Student: Which surface of the target, a DRBM domain-containing protein from Suillus, does this antibody Fv cover?

The target sequence is: MSRYTIALNNHYQSRRRLHAVTWAEVQSGPPHALSWTMTCKVEGEVISTATANQKGVAKEEAARIACERLGIN

The starting design is: VH: QVQLVQSGAEVKKPGASVKVSCKASGYDLTKKIIHWVRQAPGQGLEWMGETTPVLSKPTYNEKFKGKATMTRDTSTSTAYMELSSLRSEDTAVYYCTIEGGGGKGLEYWGQGTLVTVSS VL: DIVMTQTPLSLSVTPGQPASISCRSSQSVVDISGDNLLEWYLQKPGQSPKLLIYKASNRASGVPDRFSGSGSGTGFTLKISRVEAEDVGVYYCFQAFGETPTFGGGTKLEIK

Folding the sequences together gives this model.
Amino acid sequence: MSRYTIALNNHYQSRRRLHAVTWAEVQSGPPHALSWTMTCKVEGEVISTATANQKGVAKEEAARIACERLGIN
Amino acid sequence: QVQLVQSGAEVKKPGASVKVSCKASGYDLTKKIIHWVRQAPGQGLEWMGETTPVLSKPTYNEKFKGKATMTRDTSTSTAYMELSSLRSEDTAVYYCTIEGGGGKGLEYWGQGTLVTVSS
Amino acid sequence: DIVMTQTPLSLSVTPGQPASISCRSSQSVVDISGDNLLEWYLQKPGQSPKLLIYKASNRASGVPDRFSGSGSGTGFTLKISRVEAEDVGVYYCFQAFGETPTFGGGTKLEIK
Repeated sequence: MSRYTIALNNHYQSRRRLHAVTWAEVQSGPPHALSWTMTCKVEGEVISTATANQKGVAKEEAARIACERLGIN
Repeated sequence: QVQLVQSGAEVKKPGASVKVSCKASGYDLTKKIIHWVRQAPGQGLEWMGETTPVLSKPTYNEKFKGKATMTRDTSTSTAYMELSSLRSEDTAVYYCTIEGGGGKGLEYWGQGTLVTVSS
Repeated sequence: DIVMTQTPLSLSVTPGQPASISCRSSQSVVDISGDNLLEWYLQKPGQSPKLLIYKASNRASGVPDRFSGSGSGTGFTLKISRVEAEDVGVYYCFQAFGETPTFGGGTKLEIK
């Protein structure tokens, strides 16, 4: 479910195009136990980071934290 | 229960500055988007800008860039808006308001601060 | 900027009768999720504005069910099914979609 990613995008794309949301992703760990770290940035400022075994799960958790910290939730 | 209390009415001469405060109780300002709205006498509402938690820069209505400076002091749970180089057309009531989560609009409003600019 | 045009500029209503206020935006105010980022506010005489409706049709907490909002895209309506004396004031629509949020010019409601 991409509930928080959608909420974050709606807030910034619809309302404030100058506050672009961007993502950084890092894959790490051994080939049989890969993990993904997703970092949410707003206007180049790091807002949140989350790690999970699937990229989509890490992104959604980072989006949840970002929504809370940005006062969107 | 959220309550926003703004500083009292001000009378200023042209060219001066004013700093309006907005203090929250029952709410942690560090987690809320705060907007400023003005209303000139007998006129409608006009959005001026906002500050977002964790972001270093406010978003201003282009009309008020260079006129308004919006800041926060999280240690005192107080938001500020400073207006510089005041002119008579800056005479208005200035409101602070808190955006509700989940797209619920401007849920809580301060009582307003009348700023009168006269020579 | 998105221009919000309200009609009428004022209306005078007998208590107990319905009232309807229109708001048109110069551009669509629909977000990616299909939500209309359109709000209605009432400013009673001598008071701060108060949120009535968000996302075009959702009543804010504590708002009586005689208030309803409808519309989508660029055209929106606030209806009051039975006007009461405490409904006097100026009603504003507000779009939160564009880069610069904007209010409509206001509609003054008076009692006959």

Tutor: It covers a helix and loop from N10 to H19, a strand patch around V42 and E45, and the C-terminal end around L70. Numbering runs sequentially along each chain. Binder residues carry VH or VL, and the rest are the target's. Every structure and binding outcome here is computed, not measured.

Student: The first trial is VH P53R/VL A96S. Does it bind worse than the start?

Tutor: Yes, far worse by prediction. VH P53 lies against L70 and VL A96 grazes R15, but the variant has no reliable pose to show which change matters.

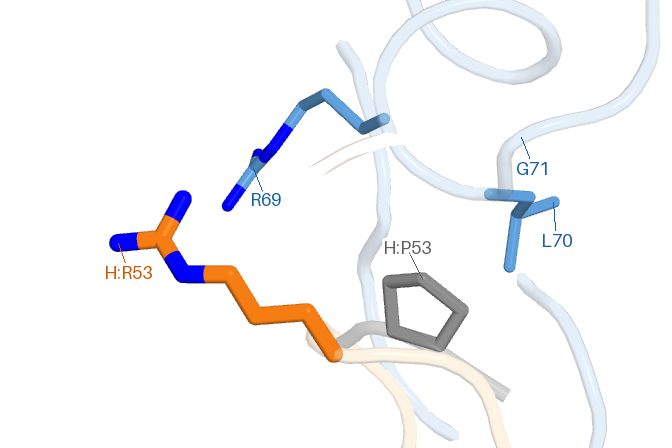
VH P53R near R69, L70 and G71, with the old side chain gray, the new one orange and target residues blue. Each close-up shows one of several predicted models, with close polar atoms joined by dashes; the description keeps to bonds found in a majority of the models.

Student: What is the net effect of VH P53I/VL S33T?

Tutor: A large predicted loss. Isoleucine replaces the rigid CDR-H2 proline, and threonine adds a methyl to the serine that hydrogen-bonds N10. The pose is too uncertain to explain more.

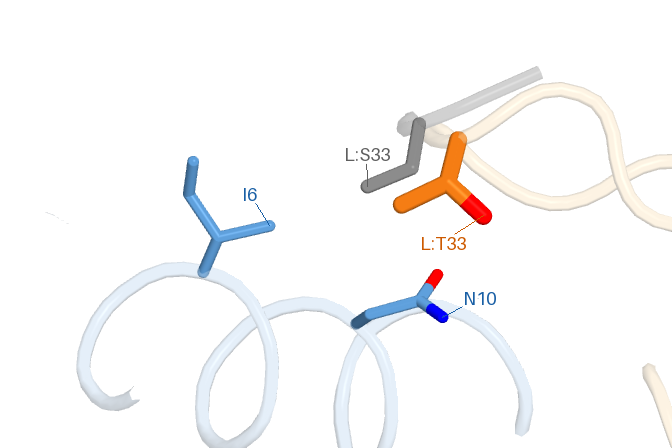
VL S33T beside I6 and N10.

Student: Does VH L55P/VL E99P hold on more tightly?

Tutor: Seemingly not; its predicted grip loosens greatly, with no dependable pose. The original leucine covers V42 and L70, and the glutamate makes a backbone hydrogen bond with R15. Prolines could distort either loop.

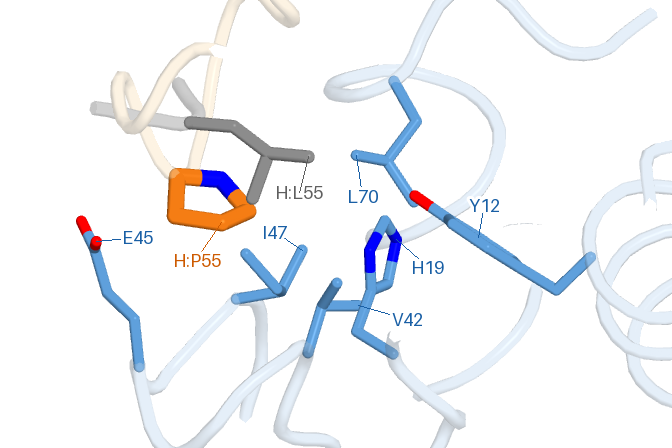
VH L55P with V42, E45, I47 and L70.

Student: Is VH V54K/T59A worse at binding?

Tutor: No, they're predicted to be comparable, and the start stays. Lysine keeps valine's contact with R69 but drops I47 and L70, while alanine gives up the hydrogen bond to H19. Those contacts may be dispensable.

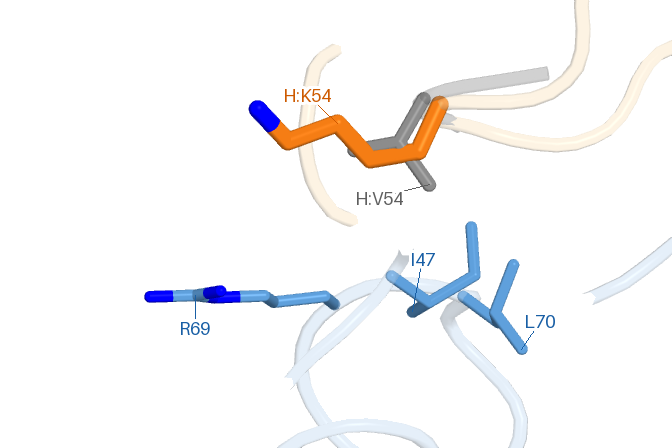
VH V54K near I47, R69 and L70.

Student: What does VH V54A/VL I32F do overall?

Tutor: It gives a predicted gain and becomes the best design so far. Alanine retains only R69. In CDR-L1, phenylalanine extends isoleucine's contact with N10 and Q13 to N9 and L18, and the backbone hydrogen bond moves from N10 to Q13. The broad ring may suit this helix face, though the changes share the credit.

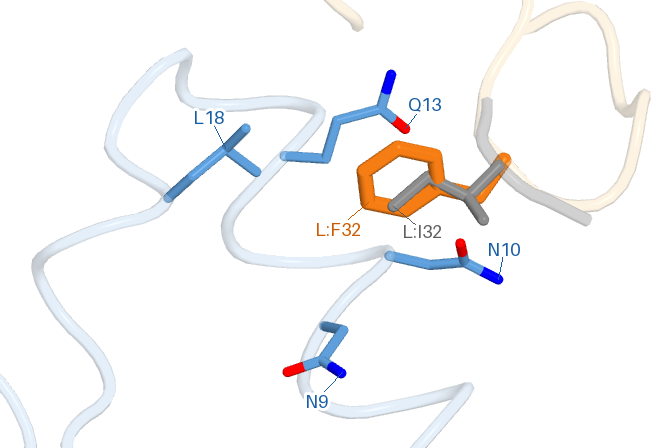
VL I32F among N9, N10, Q13 and L18.

Student: Building on that, does VH G101Q/VL F97Q grip more tightly?

Tutor: Seemingly not; it is modelled as much looser. VH Q101 only brushes N73, much as glycine does. VL Q97 keeps S14 but loses the ring's contact with Q13, and VL G98 loses its backbone bond to S14. The ring may help seat CDR-L3.

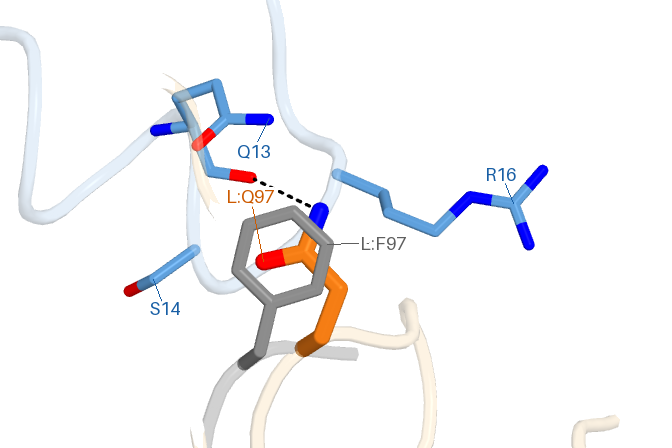
VL F97Q beside Q13, S14 and R16.

Student: Is VL D31N/L37N a worse binder?

Tutor: No, it's predicted to be better, and is now the best design so far. VL N31 skims N10 and Q13 like the aspartate, while VL N37 gives up a faint touch on S14. The benefit may be indirect: VL G98 switches its backbone bond from S14 to R15, although VL F32 leaves L18.

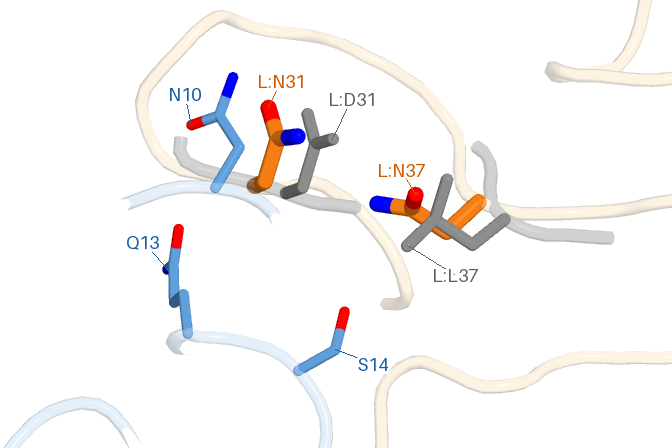
VL D31N/L37N near N10, Q13 and S14.

Student: From there, what is the net effect of VL N31E/S33Q?

Tutor: A large computed loss. Glutamate restores a negative charge while making little contact, and glutamine rests on N10 without serine's hydrogen bond, perhaps being too long. The VL G98 bond to R15 also goes.

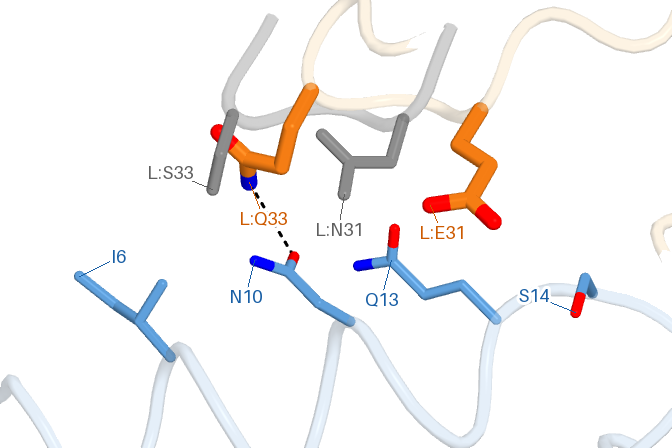
VL N31E/S33Q with I6, N10, Q13 and S14.

Student: Does VH L55R/VL A96D hold more tightly?

Tutor: Seemingly not; the predicted grip loosens. Arginine keeps leucine's contact with V42 and L70 and adds salt bridges to E43 and E45. Aspartate, where alanine hardly reaches, bonds to S14 and pairs with R15. Taking these charges out of water may cost more than the pairs repay.

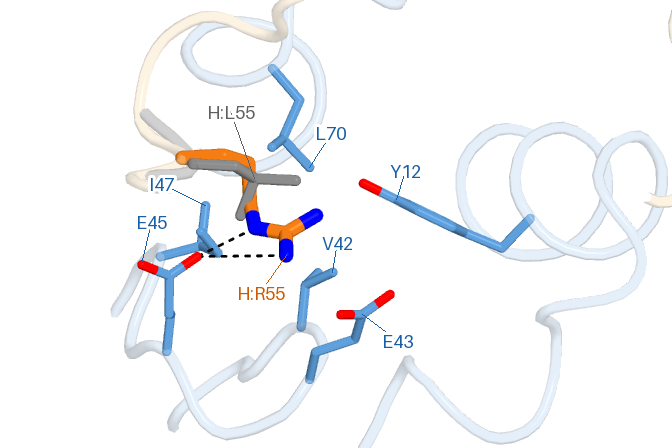
VH L55R among V42, E43, E45 and L70.

Student: Is VH L55K/VL N31Q worse?

Tutor: Yes, far worse in the model. Lysine keeps V42 and L70 and pairs with E43, and glutamine adds hydrogen bonds to N10 and S14. But two backbone bonds vanish, VH G102 to I72 and VL G98 to R15, suggesting that the new contacts unseat both CDR3 loops.

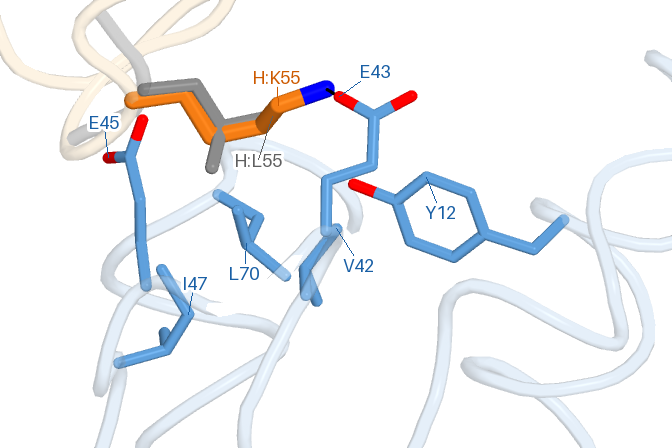
VH L55K with V42, E43, E45 and L70.

Student: What comes of VL F32L/G98M?

Tutor: A net predicted loss. Leucine preserves phenylalanine's contacts with Q13, but methionine loses glycine's backbone bond to R15 and only grazes S14 and R16. Glycine's flexibility may be what allows that bond.

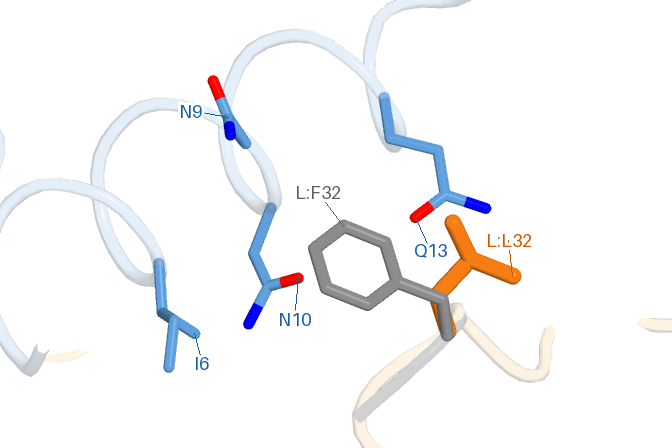
VL F32L beside I6, N9, N10 and Q13.

Student: Does VH P53K/E99K tighten the hold?

Tutor: Seemingly not; the computed hold is far weaker. Neither lysine settles on the target, so proline's contact with R69 and L70 is gone, as is glutamate's faint touch on H11. The VH G102 bond to I72 breaks too. Added positive charge may suit this arginine-rich surface poorly.

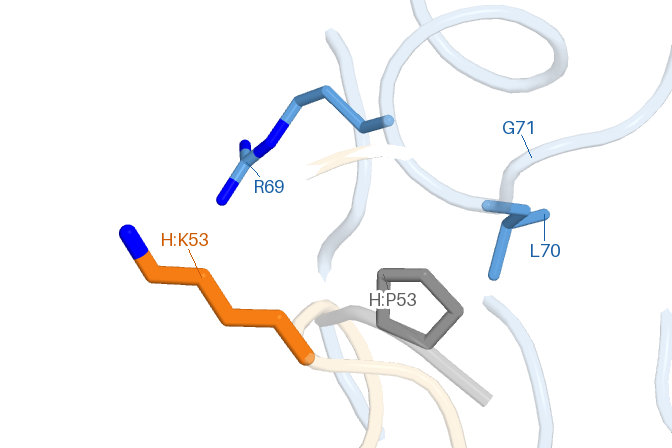
VH P53K near R69, L70 and G71.

Student: Does VH P53I/VL F97D bind worse?

Tutor: Yes, it's predicted to. Isoleucine fails to replace proline against R69 and L70. Aspartate loses the ring's packing on Q13 and S14 and the backbone bond to R15. Backbone bonds from VH G102, VL F32 and VL G98 also go, apparently outweighing new contacts with H11.

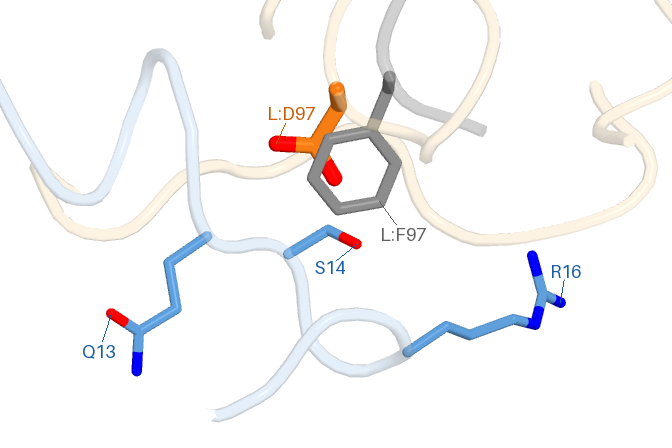
VL F97D with Q13, S14 and R16.

Student: And the net effect of VH P53F/VL D35G?

Tutor: A predicted loss. Phenylalanine finds no stable contact where proline meets R69 and L70, and VH T52 slips off L70. Glycine removes only a marginal touch on N10. Proline's shape may matter more than hydrophobicity.

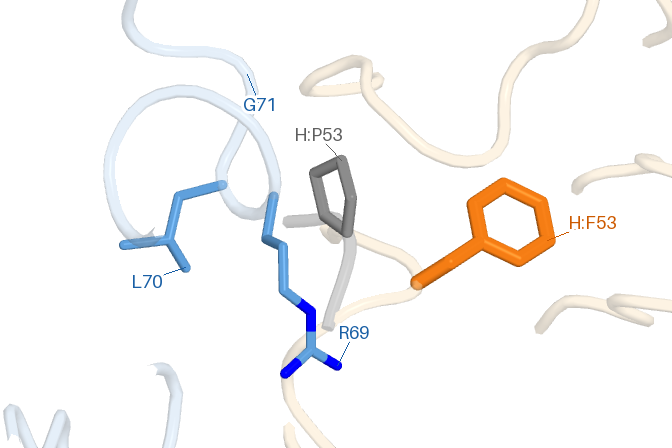
VH P53F beside R69, L70 and G71.

Student: Does VH P53Y/L55S hold on better?

Tutor: Seemingly not; it is predicted to be far looser. Both residues that it replaces lie on L70, so a bulky ring and a small polar serine could spoil that patch, but no trustworthy pose shows how.

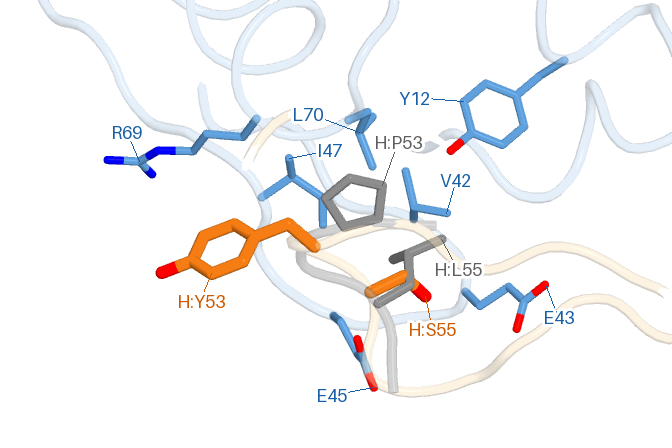
VH P53Y/L55S with V42, E45, R69 and L70.

Student: Is VH I33T/L55I worse at binding?

Tutor: Yes, much worse by prediction. Threonine loses isoleucine's contact with G71 in CDR-H1. VH I55 keeps V42 and L70 but not E45, and the backbone bonds from VH G102 and VL G98 disappear. Even modest shape changes seem able to shift the fit.

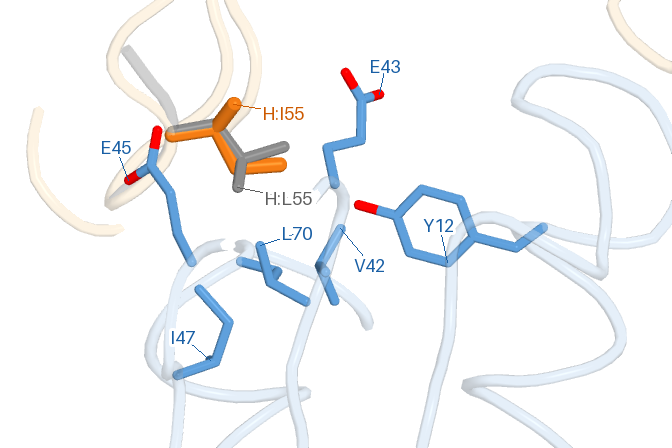
VH L55I among V42, E45, I47 and L70.

Student: What is the net effect of VH T52V/VL F32L?

Tutor: A computed loss. Valine sits on L70 as threonine does, and leucine keeps the Q13 contacts, so the contacts don't explain it.

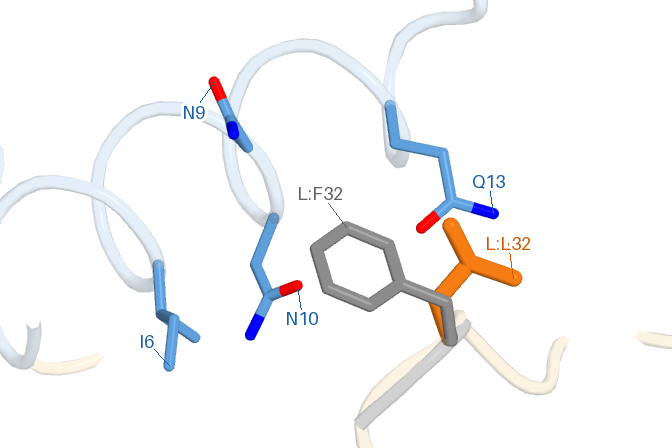
VL F32L near I6, N9, N10 and Q13.

Student: Does VL F32S/S33F grip more tightly?

Tutor: Seemingly not; the predicted grip weakens. The relocated ring spreads over I6, N9, N10 and Q13, and its neighbours gain hydrogen bonds. Yet both positions lose their own bonds, to Q13 and N10, and VL F97 and VL G98 release the R15 backbone. The ring seems better placed where it was.

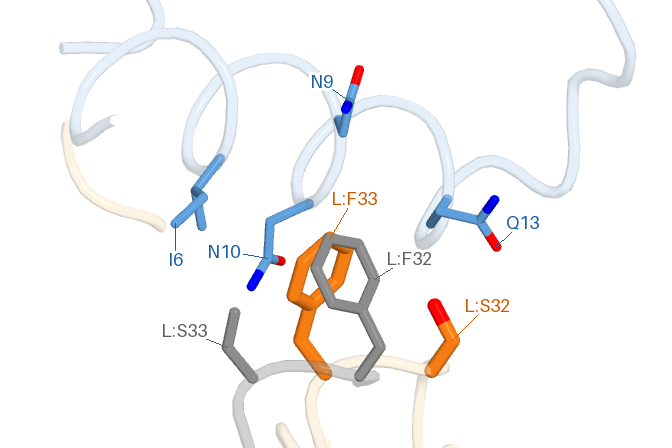
VL F32S/S33F with I6, N9, N10 and Q13.

Student: Which design is best overall?

Tutor: The one carrying VH V54A and VL D31N/I32F/L37N. It is predicted to bind far better than the start, with a moderately confident interface.

Its sequence is: VH: QVQLVQSGAEVKKPGASVKVSCKASGYDLTKKIIHWVRQAPGQGLEWMGETTPALSKPTYNEKFKGKATMTRDTSTSTAYMELSSLRSEDTAVYYCTIEGGGGKGLEYWGQGTLVTVSS VL: DIVMTQTPLSLSVTPGQPASISCRSSQSVVNFSGDNNLEWYLQKPGQSPKLLIYKASNRASGVPDRFSGSGSGTGFTLKISRVEAEDVGVYYCFQAFGETPTFGGGTKLEIK

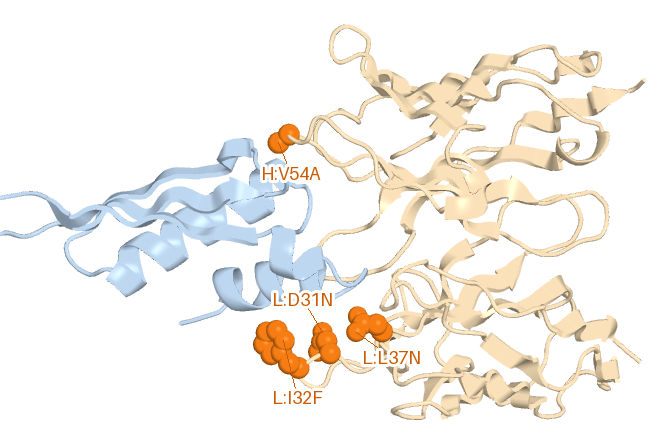
The whole final complex, with the target pale blue, the binder pale orange and side chains that differ from the start as orange spheres.

Student: So what does this target want from a binder?

Tutor: Every trial pairs two changes, so single preferences are inferences. Around V42, R69 and L70, the predictions favor VH T52, the rigid VH P53 and the hydrophobic VH L55, with a small VH A54 sufficing. VH I33 covers G71, VH S56 hydrogen-bonds E45, and VH E50 pairs with R15.

Along N10 to R15, they favor aromatic rings at VL F32 and VL F97, a short hydroxyl at VL S33, and the neutral asparagines VL N31 and VL N37. Glycines at VL G98 and VH G102 supply backbone bonds to R15 and I72.

They argue against replacing VH P53, putting charge at VH L55, or trading those backbone bonds for extra side-chain contacts.